# Reading a minibinder's interface with a bacterial metal-sulfur cluster assembly factor

The starting design is a helical minibinder of 93 residues, modelled against a patch of loops and helices on a bacterial metal-sulfur cluster assembly factor.

Target: MDERVLDALREVIDPETGLDIVSMGLVYGAEVDGDGVRVRLTMTSAACPMGDEIVEEAEAVLARVFHDRARVDVELVWDPPWTPERMTDEARAFFGWEGE

Starting design: SNLYDKIKNFIRNDFGIDDEKLIDLVVEKFKKADRKDRYGFWESVKKIIEEEVKDEKKRERYLRKLLGAVIPLMAYPNDKELEKFLDRAERRQ

This is the structural model for those sequences.
């Protein structure tokens, strides 16, 4: 995945957890191709009501950071389903997971 | 061990929570929870923490830890898939 796109997406917070979407493993794809930026996001549950708001925030952040690109495309995807194994070490540390 | 024992062990061991009364109360709510209503379950867990944990610093720590536990516990559609996750989490420890 493109590191500059990922760095920008770290500004996007999942309001359910208070943690950024990159640390939560919600970014399935992050690429710069030609004149566009393409991102695929998921949520921890298909029942999460905040999906549209998170997509809108990601679009706004990327439009600002990549203001010279013709297209920013953020898609919410559900396959494969998110699993907790996608959480990073940073997310696990945030929740105190794996004991004290 | 049964599913609920594995859930207790997950909360206790993966998150380092040693309050057995709190763990028992959370698991009793999980038994009755609608798997599709993560928000309702989390609201119930928050209420338990607020009632059982009076120390402010400990309460804040437990709120964060138990949110971290609730997310995976409610991520699966059925007991079989949840149990597979709990078995993997135990092996990682």
């Amino acid at each position: 995945m493109d590191e500059r796109v990922l760095d920008a997406l770290r500004e996007v917070i999942d309001p359910e957890t208070g943690l950024d979407i990159v640390s939560m493993g919600l970014v399935y794809g992050a690429e710069v191709d030609g004149d566009g930026v393409r991102v695929r996001l998921t949520m921890t549950s298909a029942a999460c009501p905040m999906g549209d708001e998170i997509v809108e925030e990601a679009e706004a952040v990327l439009a600002r950071v990549f203001h010279d690109r013709a297209r920013v495309d953020v898609e919410l995807v559900w396959d494969p389903p998110w699993t907790p194994e996608r959480m990073t070490d940073e997310a696990r540390a945030f929740f105190g997971w794996e004991g004290e | 061990s049964n599913l609920y024992d594995k859930i207790k062990n997950f909360i206790r061991n993966d998150f380092g929570i040693d309050d057995e009364k709190l763990i028992d109360l959370v698991v009793e709510k999980f038994k009755k929870a609608d798997r599709k209503d993560r928000y309702g379950f989390w609201e119930s867990v928050k209420k338990i923490i607020e009632e059982e944990v009076k120390d402010e610093k400990k309460r804040e720590r437990y709120l964060r830890k138990l949110l971290g536990a609730v997310i995976p516990l409610m991520a699966y559609p059925n007991d079989k898939e949840l149990e597979k996750f709990l078995d993997r989490a135990e092996r990682r420890q």

Binder helix 1 gathers Phe10, Asp14 and Phe15 around the target's Trp97. Along helix 4, Arg64, Leu67, Ile71 and Pro72 cover a largely hydrophobic target surface that includes Trp82, Pro84, Phe94 and Phe95. Binder Tyr76, in a loop, and Phe85, on helix 5, also rest on target Pro84. Salt bridges join binder Arg38, Arg88 and Arg92 to target Glu16, Glu85 and Glu98, respectively.

Structures and outcomes here are computed rather than measured, with each substitution's effect inferred from how a structure prediction rates the interface. Every trial starts from the best design so far, called the parent.

## Trial 1: G68R

With G68R, predicted binding is far weaker. Gly68, on binder helix 4, only grazes target Phe95, and the arginine variant cannot be placed with confidence. There is probably too little room here for a long, charged side chain.

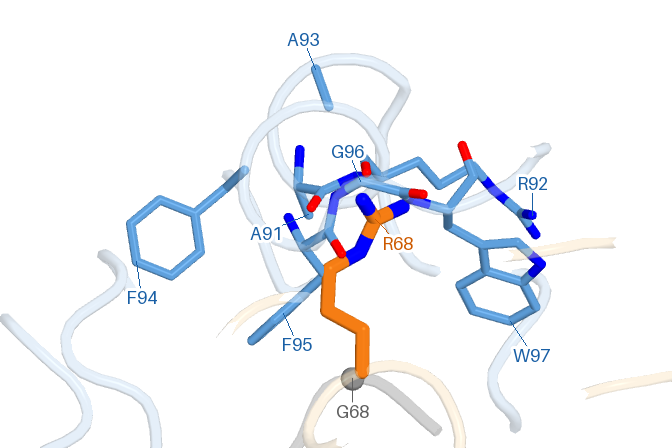
G68R laid onto the parent's pose near target Phe94, Phe95 and Trp97, with the old residue gray, the new one orange and the target's residues blue. These views use one predicted model apiece and draw its polar contacts as dashes; the discussion ignores those that don't recur across predictions.

## Trial 2: R38G, E43R and A89V

Together, R38G, E43R and A89V rank better, giving a new parent. Arg38 on binder helix 3 has a salt bridge to target Glu16 and a hydrogen bond to target Thr44, and glycine gives up both. Binder positions 43 and 89 make no lasting target contact before or after. Elsewhere, binder Ala75 settles onto target Trp82. Removing the arginine may let the binder sit differently, but no substitution can be credited alone.

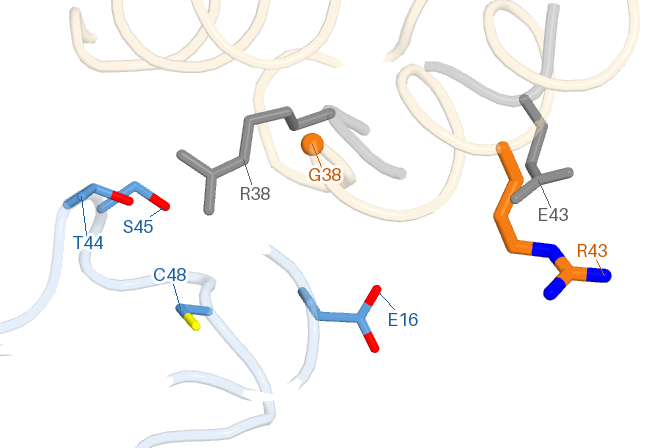
R38G and E43R, with target Glu16, Thr44, Ser45 and Cys48.

## Trial 3: Y76W and R88Q

Y76W with R88Q makes predicted affinity much lower. In the parent, Tyr76 lies against target Pro84 and Arg88 pairs with target Glu85, whereas the variant has no reliable docking position. The larger ring may fit poorly, the lost charge may matter, or both.

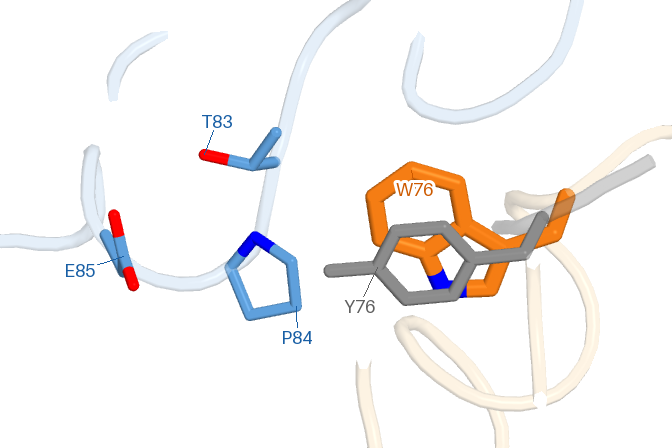
Y76W beside target Thr83, Pro84 and Glu85.

## Trial 4: F10M, A75Y and F85Y

The combination of F10M, A75Y and F85Y ranks far worse. Three packing sites change at once: binder Phe10 on target Trp97, binder Ala75 on target Trp82, and binder Phe85 on target Pro84 and Trp97. The resulting complex is too uncertain to interpret, although tyrosine is a great deal of bulk to put in an alanine's place.

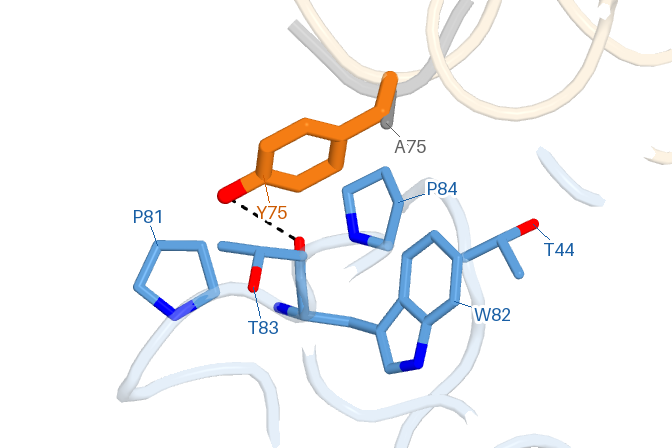
A75Y among target Thr44, Trp82 and Pro84.

## Trial 5: A75V

A75V is predicted to be harmful. Alanine at this helix 4 position touches target Trp82, while valine also reaches target Thr44 and Pro84. The added contacts bring no benefit, perhaps because a branched side chain crowds the site or suits the helix less well.

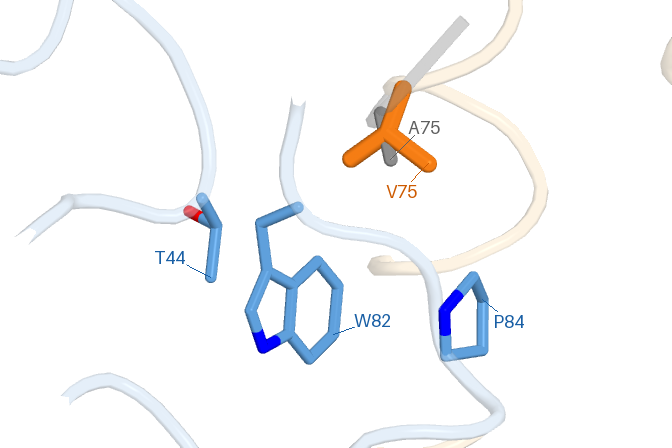
A75V with target Thr44, Trp82 and Pro84.

## Trial 6: F15L, K36Q and F85H

After F15L, K36Q and F85H, predicted binding is much weaker. The parent's Phe15 lies on target Gly96 and Trp97, its Phe85 lies on target Pro84 and Trp97, and its loop residue Lys36 just brushes target Ala47. No convincing arrangement emerges for the variant. Disturbed packing around the tryptophan is a plausible cause, but the substitutions cannot be separated.

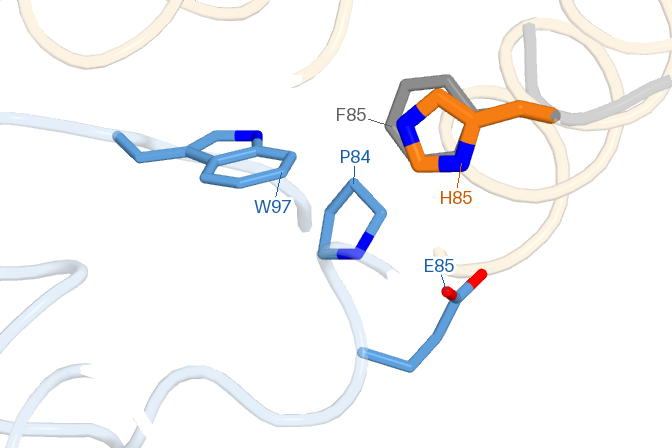
F85H laid onto the parent's pose, near target Pro84, Glu85 and Trp97.

## Trial 7: F15Y

F15Y alone ranks far worse. Binder Phe15 sits against target Gly96 and Trp97, and adding just a hydroxyl leaves the binder's placement uncertain. An aromatic ring is apparently not enough, and the site may lack room or a partner for a polar tip.

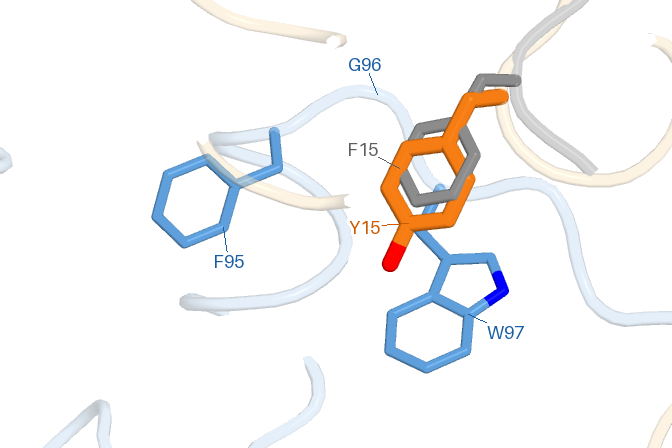
F15Y overlaid on the parent's pose, beside target Phe95, Gly96 and Trp97.

## Trial 8: D14F and V89F

Pairing D14F with V89F is predicted to be very harmful. Binder Asp14 packs against and hydrogen-bonds to target Trp97, and its backbone bonds to that of target Glu98. Binder Val89 has no persistent target contact. The variant does not dock convincingly. Phenylalanine cannot hydrogen-bond through its side chain as aspartate can, though the new bulk at position 89 could also be responsible.

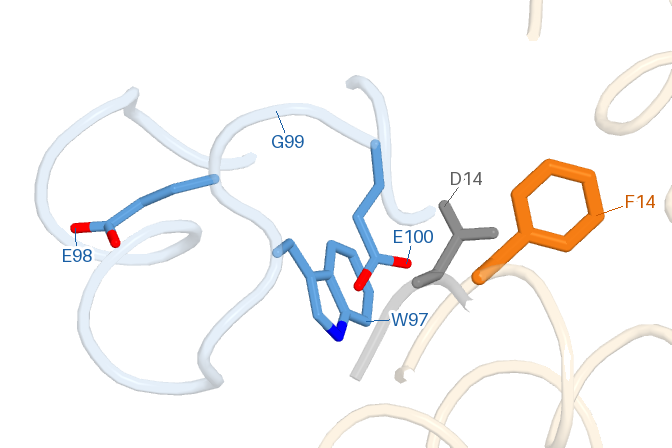
D14F next to target Trp97, Glu98, Gly99 and Glu100.

## Trial 9: K65P and L67H

K65P and L67H give higher predicted affinity, and both are carried forward. On binder helix 4, His67 keeps leucine's packing against target Thr17 and Phe95. Lys65 skims target Phe95, Gly96 and Glu98, whereas proline skims only Phe95.

The gains appear elsewhere, as backbone hydrogen bonds from binder Lys36 and Gly38 to target Ser45, and between binder Lys36 and target Ala47. Proline often bends a helix and might shift the binder's seating, but its effect is not separated from the histidine's.

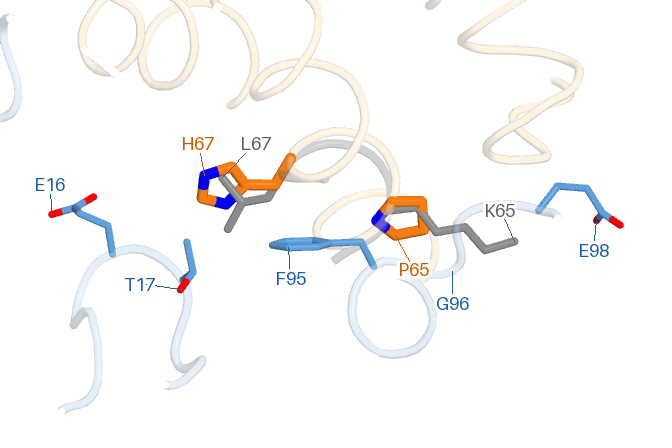
K65P and L67H, with target Glu16, Thr17, Phe95, Gly96 and Glu98.

## Trial 10: K36T

K36T is predicted to be harmless, ranking about the same, so the parent keeps its lysine. Threonine retains the backbone hydrogen bond to target Ser45 but loses the one to target Ala47. Neither that second bond nor the lysine side chain seems essential.

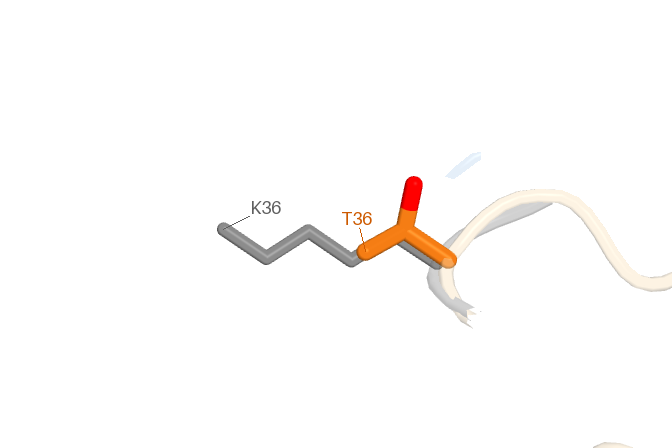
K36T, with no target residue near enough to be drawn.

## Trial 11: F15M and R88M

With F15M and R88M, predicted affinity is far lower. The binder loses the ring that meets target Trp97 and the charge that pairs with target Glu85, and no trustworthy pose remains. Flexible, neutral methionine reproduces neither feature, so either loss could account for the result.

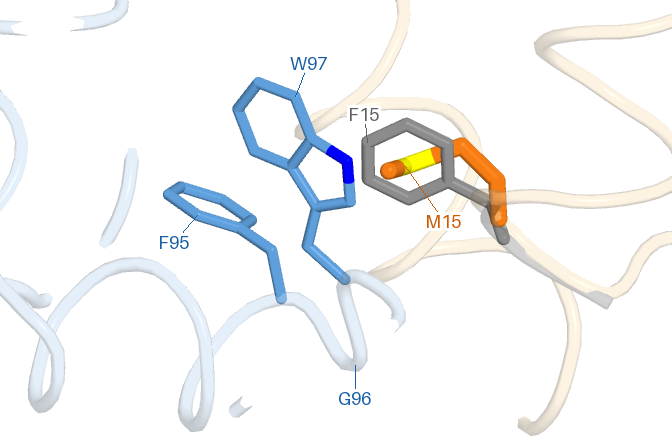
F15M laid onto the parent's pose, with target Phe95, Gly96 and Trp97.

## Trial 12: Y39N and F85Y

Y39N plus F85Y ranks much worse. Tyr39, on binder helix 3, lies against target Glu16 and Pro49, and asparagine trades that packing for a hydrogen bond to Glu16. At binder position 85, tyrosine still touches target Glu85 but leaves Pro84 and Trp97. Binder Asp14 also stops packing against target Trp97, and binder Lys36 loses its backbone bonds to the target. Both regions seem to loosen, with each substitution's share unknown.

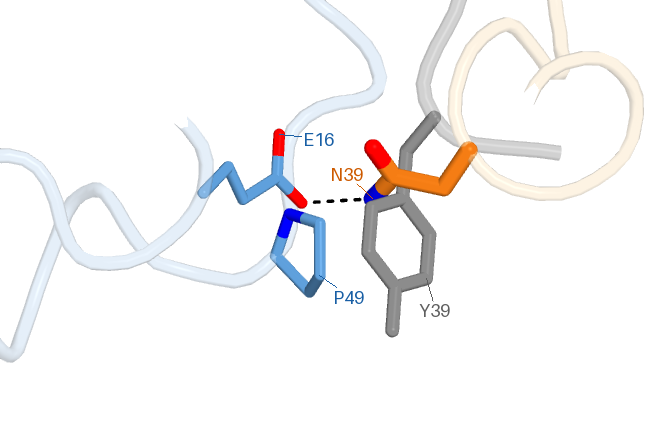
Y39N beside target Glu16 and Pro49.

## Trial 13: F15V and F85W

F15V and F85W leave predicted binding far weaker. Both of the parent's phenylalanines contact target Trp97, and Phe85 also meets target Pro84 and Glu85. The variant's position is unresolved. Shrinking one side chain while enlarging the other probably fails to preserve the shape that receives the tryptophan.

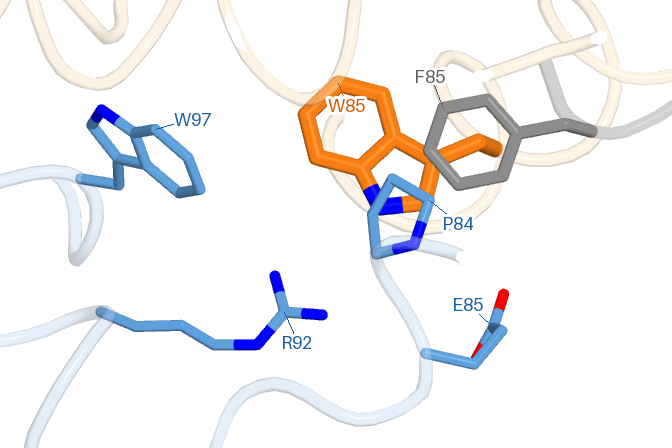
F85W with target Pro84, Glu85, Arg92 and Trp97.

## Trial 14: I71V

I71V is predicted to be strongly harmful. Ile71, on binder helix 4, reaches target Met24, Thr44, Trp82 and Phe95, while valine, one carbon smaller, keeps only Thr44 and Trp82. Binder Lys36 and Gly38 also lose their backbone bonds to the target. New packing of binder Lys36 on target Ala47 and a hydrogen bond from binder His67 to the backbone of target Glu16 do not compensate. The site appears to need isoleucine's reach.

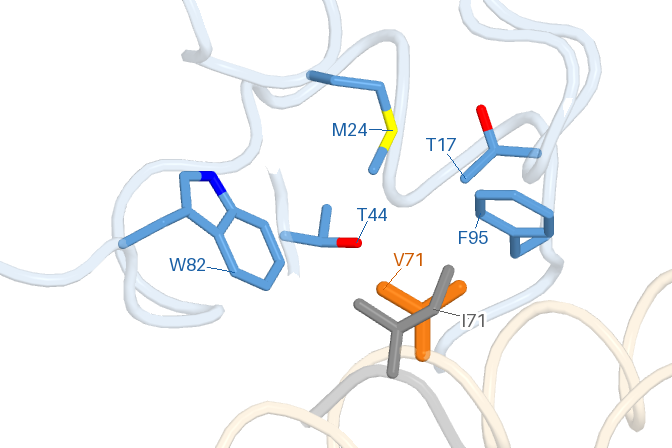
I71V among target Thr17, Met24, Thr44, Trp82 and Phe95.

## Trial 15: F15L and I71V

Combining F15L with I71V ranks far below the parent. This trims both a binder contact with target Trp97 and the side chain that reaches target Met24 and Phe95, and the complex cannot be modelled confidently. Since I71V does badly alone, the trial says little about leucine itself.

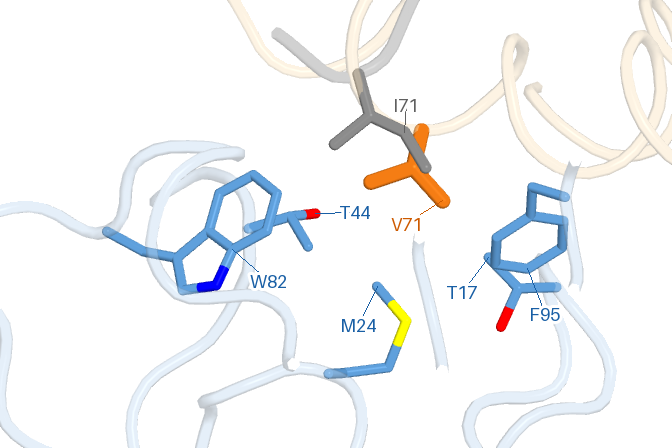
I71V in this double substitution, with target Met24, Thr44, Trp82 and Phe95.

## Trial 16: P72I

With P72I, predicted binding is stronger, and the variant becomes the parent. Pro72, on binder helix 4, rests on target Pro84 and Trp97. Isoleucine keeps both and extends to target Met87, plausibly filling hydrophobic space while restoring a backbone NH to the helix. Binder Arg92 also gains a salt bridge to target Glu100, while binder His67 loses its packing against target Phe95.

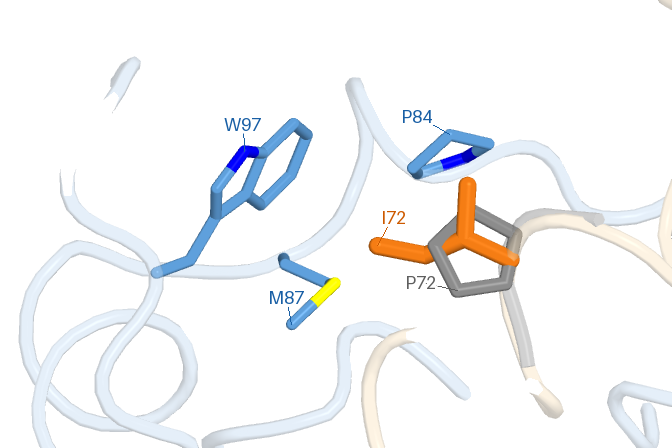
P72I with target Pro84, Met87 and Trp97.

## Trial 17: F15P

F15P gives much lower predicted affinity. Where binder Phe15 presses against target Trp97, proline only grazes target Gly96. Neighbouring binder Asp14 loses its hold on target Trp97 and its backbone bond with target Glu98, and new packing of binder Ala75 on target Pro84 does not offset this. Besides removing the aromatic ring, proline probably distorts this part of helix 1.

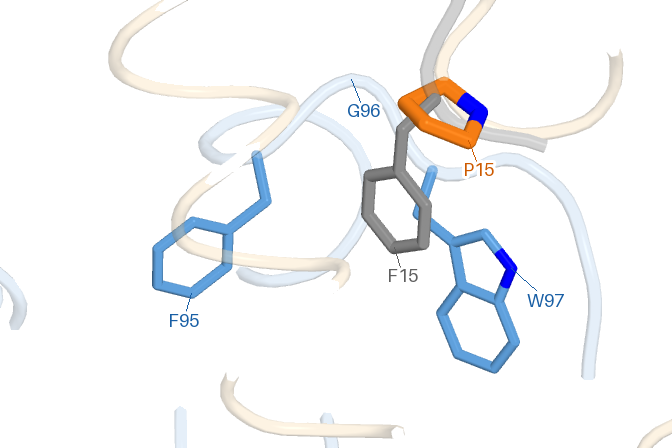
F15P near target Phe95, Gly96 and Trp97.

## The best design: R38G, E43R, K65P, L67H, P72I and A89V

The design from trial 16 is the best overall. It ranks far better than the start, and its interface is predicted with confidence.

Final design: SNLYDKIKNFIRNDFGIDDEKLIDLVVEKFKKADRKDGYGFWRSVKKIIEEEVKDEKKRERYLRPLHGAVIILMAYPNDKELEKFLDRVERRQ

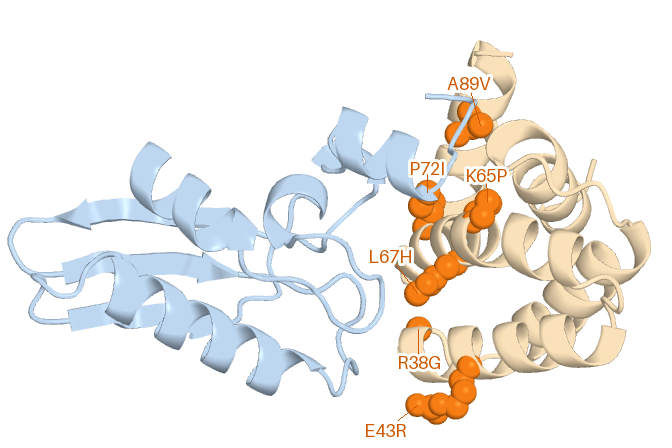
The whole final complex, with the target pale blue, the binder pale orange and the side chains that differ from the start as orange spheres.

## What this target wants from a binder

The predictions favor a close-fitting enclosure for target Trp97, built from binder Phe10, Asp14, Phe15, Ile72 and Phe85, with the aspartate supplying hydrogen bonds. Position 15 prefers phenylalanine, as tyrosine and proline each do badly alone. The case for keeping Phe10, Asp14 and Phe85 is less direct, because they change only alongside other residues. The same caution applies to the packing rings of binder Tyr39 and Tyr76, and to binder Arg88 opposite target Glu85.

On binder helix 4, the predictions favor carefully matched sizes: isoleucine at 71 to reach target Met24 and Phe95, isoleucine at 72 to reach target Met87, and small residues at 68 and 75. Binder Gly38, Pro65 and His67 are favored as members of their groups of substitutions, in a pose that brings the binder's backbone to target Ser45. Binder position 36 accepts lysine or threonine.

The changes to avoid, on these predictions, are adding bulk at binder positions 68 or 75, shortening Ile71, and reshaping the phenylalanines around target Trp97.